Engineer: The target is urease subunit gamma from Haemophilus influenzae, and the binder is a nanobody.

Target sequence: MHLTSREQEKLMLFLAGELAAKRKARGVKLNYPETIAYIASHLQEAARDGMSVAEVMQYGSTLLTVDDVMEGVAEMVHEVQIEATFPDGTKLVTVHNPIR

Starting nanobody: EVQLVESGGGVVQPGGSLRLSCAASGFPFRYYEMSWVRQAPGKGPEWVSYINYDGSRKRYADSVKGRFTISRDNSKNTLYLQMNSLRPEDTALYYCAKPDYSGGDRTYYLSSQGTLVTVSS

Predicted structure:
């Protein structure tokens, strides 16, 4: 099995995001790396499923509230950014202040 | 084409129960937070309830807290509203609402039909 470094990074992001999702589902408040992985992996899947840049950005702002994360984490997460491929090219998608 | 089709309305006595359904199509339902809105005769629309994309977060208007439960089944692209302990003031046309994520400002899509709930003796 031969994955490029970029493909390996995206697979690790997906796995980290899935672990964070399982922890959130059982009531664990997410720490900083879990929060980044949760948000970023959800953005990647939405883009892969055909949502536009604008749609992915709005979706990203609906994912987590301050109650889903450990104290202080919401203020630490100023933005989450992913690189994703859209019909009109590969683009960066940034969600500013995603936790409310 | 985005479609939201409500069902489950009817006539019920005070204290009764109804379950509303909203069948969604034409968009990737699992990524969208959804709401229920109602409109009583001669009145403006009133927000009733909200549910986030995976159902983990739910909100209710004070007038329905403890009596109504919002839920969703993303595998069936369906939104639900369980209404218990119904009162005459719950009589209204009920709509499900979807945000429009494509614009800069969040706007909402409502179906043209809705489903009628009448609570009377």
């Amino acid at each position: 099995m031969h994955l490029t470094s970029r493909e390996q990074e995206k697979l690790m992001l997906f796995l980290a995001g899935e672990l964070a999702a399982k922890r959130k589902a059982r009531g664990v408040k997410l720490n900083y790396p879990e929060t980044i992985a949760y948000i970023a992996s959800h953005l990647q899947e939405a883009a892969r499923d055909g949502m536009s840049v604008a749609e992915v950005m709005q979706y990203g702002s609906t994912l987590l509230t301050v109650d889903d994360v450990m104290e202080g984490v919401a203020e630490m997460v100023h933005e989450v950014q992913i690189e994703a491929t859209f019909p009109d090219g590969t683009k960066l998608v940034t969600v500013h202040n995603p936790i409310r | 084409e985005v479609q939201l089709v409500e069902s489950g309305g009817g006539v019920v006595q005070p204290g009764g129960s109804l379950r509303l359904s909203c069948a969604a199509s034409g968009f990737p339902f699992r990524y969208y937070e959804m709401s229920w809105v109602r409109q009583a005769p001669g009145k403006g629309p009133e927000w009733v309830s909200y549910i986030n994309y995976d159902g983990s977060r739910k909100r209710y208007a004070d007038s329905v807290k403890g009596r109504f439960t919002i839920s969703r089944d993303n595998s069936k692209n369906t939104l639900y509203l369980q209404m218990n302990s119904l009162r005459p003031e719950d009589t209204a046309l009920y709509y499900c609402a979807k945000p429009d994520y494509s614009g800069g400002d969040r706007t909402y899509y409502l179906s043209s039909q809705g489903t009628l709930v009448t609570v009377s003796s």

Where does it sit?

Analyst: On a mostly helical surface, where target M51, Y59 and L63 offer nonpolar contact among charged residues such as D49, E55 and D68. Numbering is sequential along each chain, with no antibody scheme. Structures are predicted and outcomes come from comparing computed interface scores, so nothing here is measured.

Engineer: With the start as the current lead, what do E33Q and Y53F do?

Analyst: Binder E33 rests against target T62, while binder Y53 hydrogen-bonds to target Y38 and lies against H42, Y59 and L63. The design ranks about level, so the lead stays. F53 loses the hydrogen bond but keeps the ring contacts, and Q33 only grazes target T62. The hydroxyl seems dispensable, though a new hydrogen bond from binder S102 to target E55 may compensate.

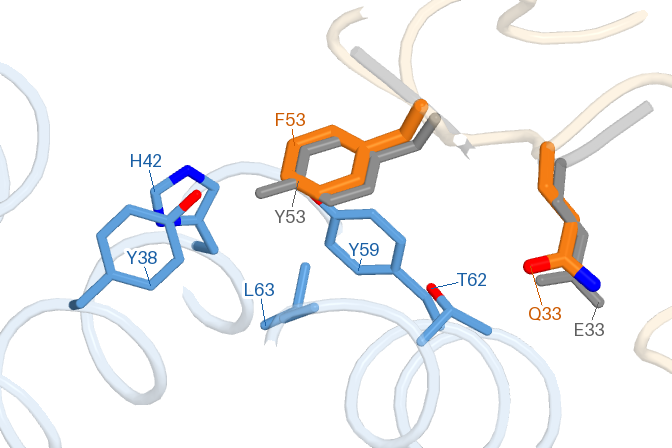
Y53F and E33Q near target Y38, H42, Y59, T62 and L63, with old side chains gray, new ones orange and target residues blue. The close-ups each come from a single predicted structure, whose polar contacts are dashed; only those that persist from model to model count as bonds in the text.

Engineer: What about Y32K with R106N?

Analyst: Binder Y32 leans on target M51, and binder R106 just brushes target Q58. This design ranks far lower. It has no reliable placement, so its apparent neighbours mean little. Lysine may be a poor substitute for a ring beside methionine, but this comparison cannot separate the mutations.

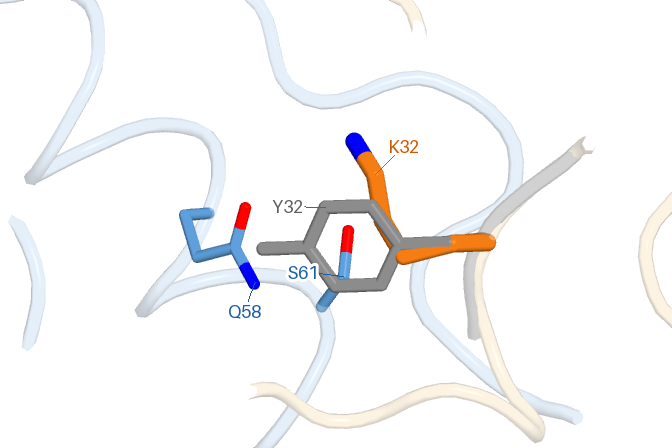
Y32K with target Q58 and S61, the old binder overlaid on the new pose.

Engineer: And Y31N with R106K?

Analyst: Binder Y31 contacts target A46, D49, M51 and Y59 and hydrogen-bonds to D49, while binder R106 has only its glancing contact. Predicted affinity falls sharply, and the pose is uncertain. Asparagine probably cannot cover the patch that tyrosine spans, although R106K may contribute.

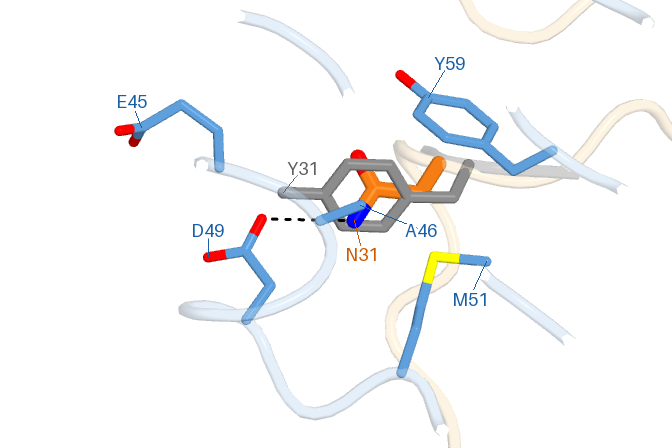
Y31N beside target E45, A46, D49, M51 and Y59.

Engineer: How does Y101F fare alone?

Analyst: Binder Y101 lies across target M51, E55, Q58 and Y59. The design is far inferior by the score, with no dependable pose. Only a hydroxyl is removed, and it has no modelled hydrogen bond to the target, so the contacts don't explain the drop.

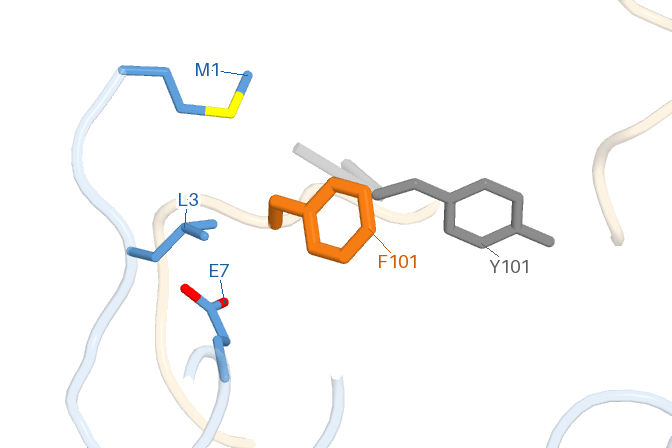
Y101F with target M1, L3 and E7, the old binder overlaid on the new pose.

Engineer: What happens with R106S?

Analyst: Binder R106 hardly reaches target Q58. With serine there, the design ranks far lower and cannot be placed with confidence. So faint a contact doesn't account for that; the residue may instead influence the shape of its own loop.

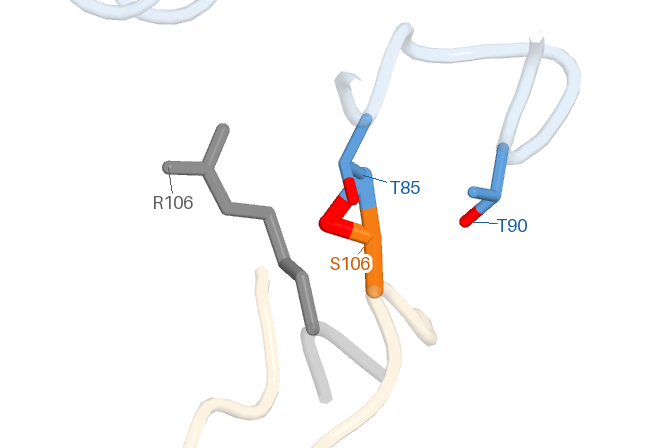
R106S with target T85 and T90, the old binder superposed on the new pose.

Engineer: Suppose Y53F comes with E33P?

Analyst: Binder E33 touches target T62, and binder Y53 has its ring contacts and its bond to target Y38. Predicted affinity falls. F53 trades that bond for contact with target T62, which P33 scarcely meets. Binder N52 gains a hydrogen bond to the target backbone, but binder R30 and S56 lose their links to target D49 and K24, respectively. Since Y53F with E33Q holds level, proline is the likely cause, perhaps by constraining the backbone.

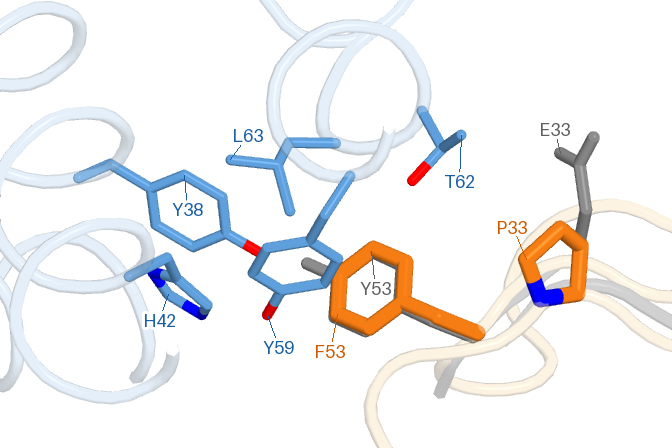
Y53F and E33P near target Y38, H42, Y59, T62 and L63.

Engineer: What does S102Y do?

Analyst: Binder S102 lightly touches target A54 and E55. The design ranks far below the current lead, and no trustworthy pose emerges. A bulky ring may not fit where serine sits.

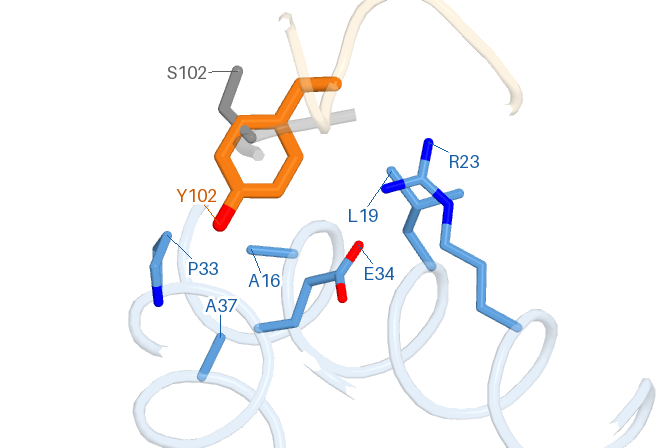
S102Y with target A16, L19, R23, P33, E34 and A37, the old binder overlaid on the new pose.

Engineer: And S56Q?

Analyst: Binder S56 hydrogen-bonds to target K24. Predicted affinity is essentially unchanged, and the start remains the current lead. Glutamine makes the same bond, suggesting that either polar side chain serves. Elsewhere, new hydrogen bonds to target Q58 and S61 may offset some packing lost by binder Y53 and Y101.

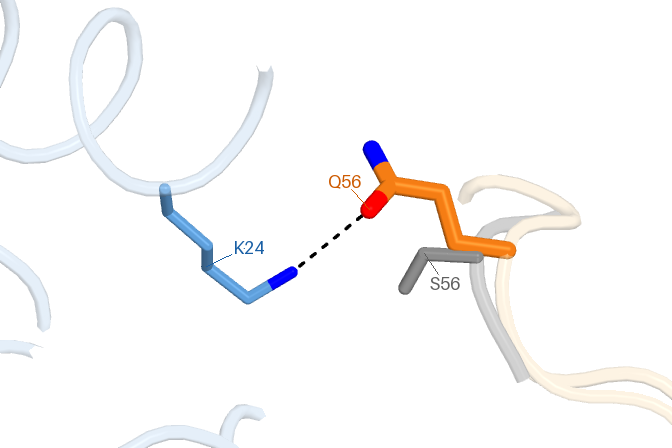
S56Q beside target K24.

Engineer: How about Y53F together with R106N?

Analyst: Binder Y53 bonds to target Y38 and sits against H42, Y59 and L63, while binder R106 skims target Q58. This design ranks higher and becomes the current lead, carrying both mutations forward. F53 keeps the ring contacts without the hydrogen bond, and N106 has no persistent target contact. Phenylalanine may suit the patch because it avoids burying a polar group, but neither mutation can take the credit alone.

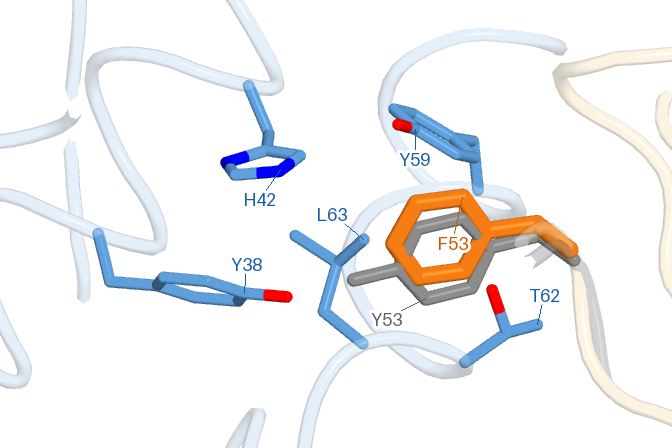
Y53F among target Y38, H42, Y59, T62 and L63.

Engineer: On that background, what does Y101F do?

Analyst: Here binder Y101 touches target M51, E55, Q58, Y59 and T62. The design is inferior by the score. F101 loses contact with target M51, and binder R57 loses its hydrogen bond to the target T62 backbone and its salt bridge to D68. Those losses probably outweigh new polar contacts with target E55 and R100.

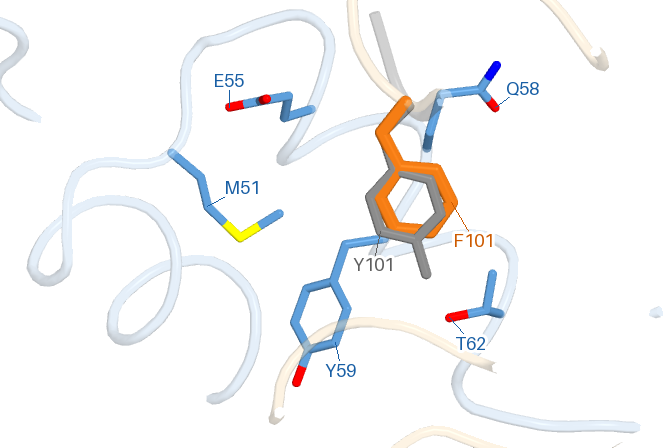
Y101F beside target M51, E55, Q58, Y59 and T62.

Engineer: What about S102R?

Analyst: In the current lead, binder S102 hydrogen-bonds to target E55. Predicted affinity falls with arginine. R102 forms a salt bridge with that glutamate, and binder E33 and Y50 engage target R100, but binder R57 also comes near that positive charge. Repulsion could contribute; taken with S102Y, the result suggests this position prefers a small residue.

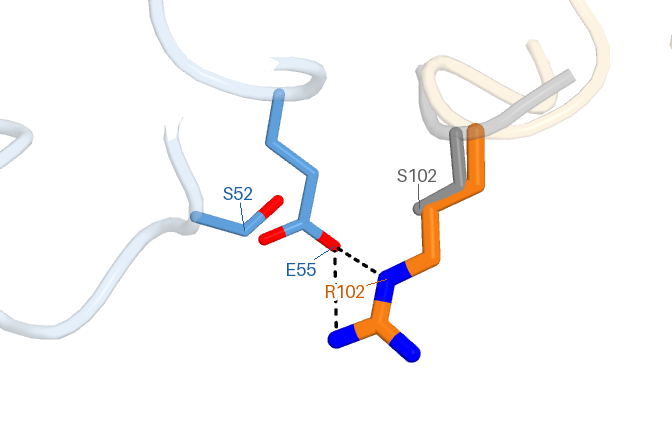
S102R near target S52 and E55.

Engineer: And P28L?

Analyst: Binder P28 rests on target M51. Predicted affinity rises, and this design becomes the current lead. L28 lies against target D49 instead, and binder Y32 gains a hydrogen bond to target E55. Replacing the rigid proline may let the loop settle better, or leucine's longer reach may help.

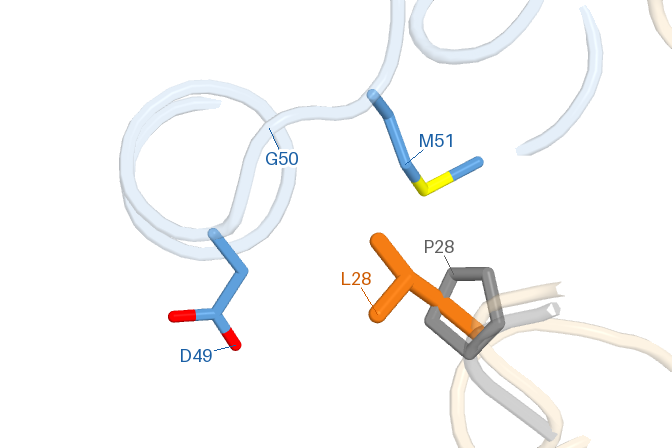
P28L beside target D49, G50 and M51.

Engineer: What comes of F53L with G104L?

Analyst: Binder F53 contacts target H42, Y59 and L63, and binder G104 only grazes target Q58. The design ranks far lower, with no credible pose. Losing the ring could weaken packing, and replacing glycine could strain its loop, but the two effects can't be separated.

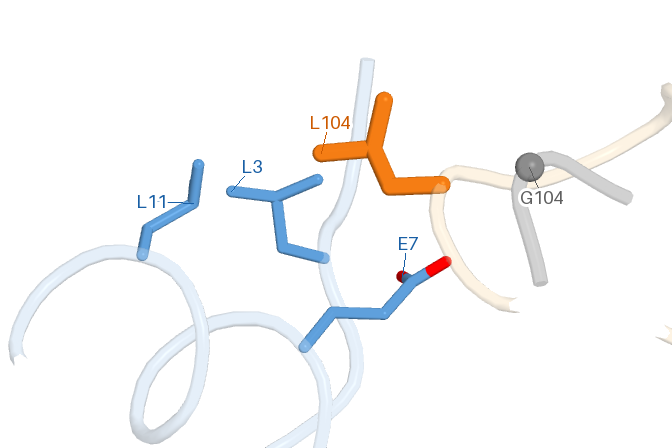
G104L with target L3, E7 and L11, the old binder superposed on the new pose.

Engineer: What if L28P and F53Y restore those starting residues?

Analyst: Binder L28 touches target D49, and binder F53 covers target H42, Y59 and L63. By the score, the reversal is inferior. P28 returns to target M51, and Y53 regains its bond to target Y38 but loses H42. Binder Y32 also loses its bond to target E55, consistent with proline restricting that loop. This design is the start plus R106N and still has a defined pose, which points to Y32K as the trouble in that earlier pair.

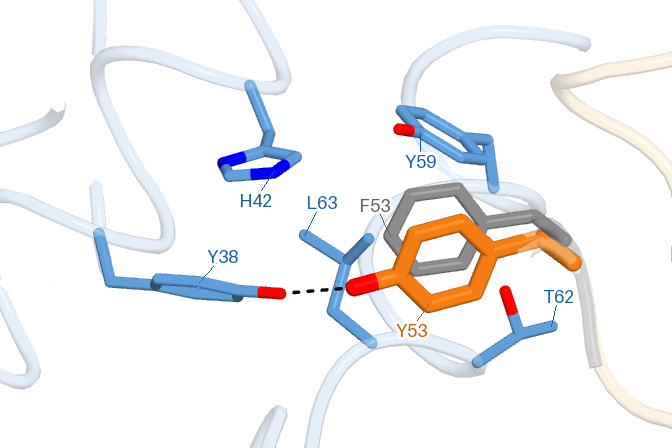
F53Y among target Y38, H42, Y59, T62 and L63.

Engineer: How do Y101F and G103K do together?

Analyst: Binder Y101 spans target M51, E55, Q58, Y59 and T62, while binder G103 has no stable target contact. The design ranks higher and takes over as the current lead. F101 keeps all those contacts, and K103 merely brushes target Q58, so the contacts offer little explanation. Lysine might reshape the loop or complement the acidic surface. Y101F alone ranks lower on earlier leads, but those also lack binder L28, so the gain can't be assigned to G103K.

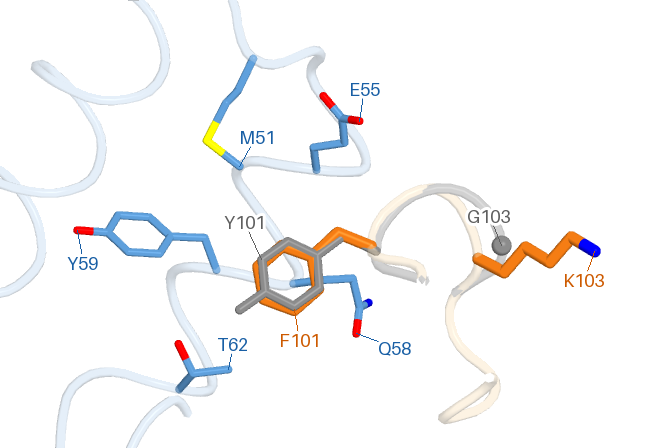
Y101F and G103K near target M51, E55, Q58, Y59 and T62.

Engineer: And E33P with F101Y?

Analyst: Binder E33 now touches target T62 and forms a salt bridge with target R100; binder F101 has the contacts just described. Predicted affinity falls. Y101 touches the same residues, while P33 keeps target T62 but loses the bridge. Binder D105 picks up target R100, apparently without making up the difference. Proline is again a plausible cause, though F101Y may share the responsibility.

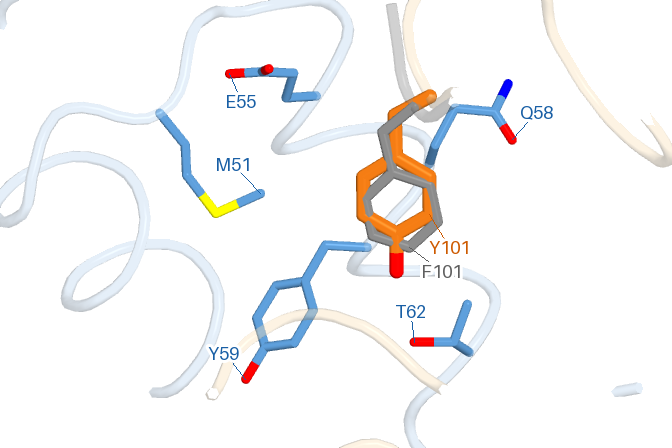
F101Y beside target M51, E55, Q58, Y59 and T62.

Engineer: Which design is best overall?

Analyst: The one carrying P28L, Y53F, Y101F, G103K and R106N. It ranks far higher than the start, and its interface is predicted with confidence.

Final nanobody: EVQLVESGGGVVQPGGSLRLSCAASGFLFRYYEMSWVRQAPGKGPEWVSYINFDGSRKRYADSVKGRFTISRDNSKNTLYLQMNSLRPEDTALYYCAKPDFSKGDNTYYLSSQGTLVTVSS

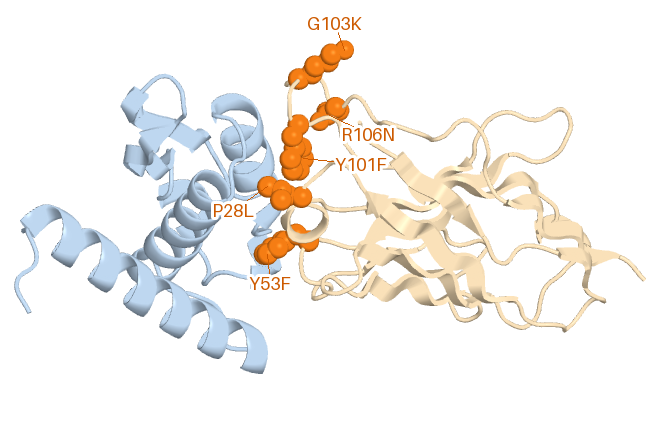
The whole final complex, with the target pale blue, the binder pale orange and side chains that differ from the start as orange spheres.

Engineer: So what does this target want from a binder?

Analyst: The predictions favor an aromatic core: binder Y31 and Y32 around target M51, binder F53 against target H42, Y59 and L63, and binder F101 across target M51, E55, Q58, Y59 and T62. Phenylalanine at 101 is favored only alongside binder L28 and K103, and its gain at 53 comes alongside N106.

Polar contacts surround that core. Binder R30, E33 and R57 form modelled salt bridges with target D49, R100 and D68, respectively, though neither binder arginine is varied. Serine or glutamine at binder 56 can reach target K24.

On the binder, the predictions favor leucine over proline at 28 and a small serine at 102. They disfavor proline at 33, lysine at 32, serine at 106 and, less certainly because the mutations are paired, losing the ring at 31 or 53 or the glycine at 104. An added salt bridge or hydrogen bond need not raise predicted affinity, so each mutation is best judged in the design that will carry it.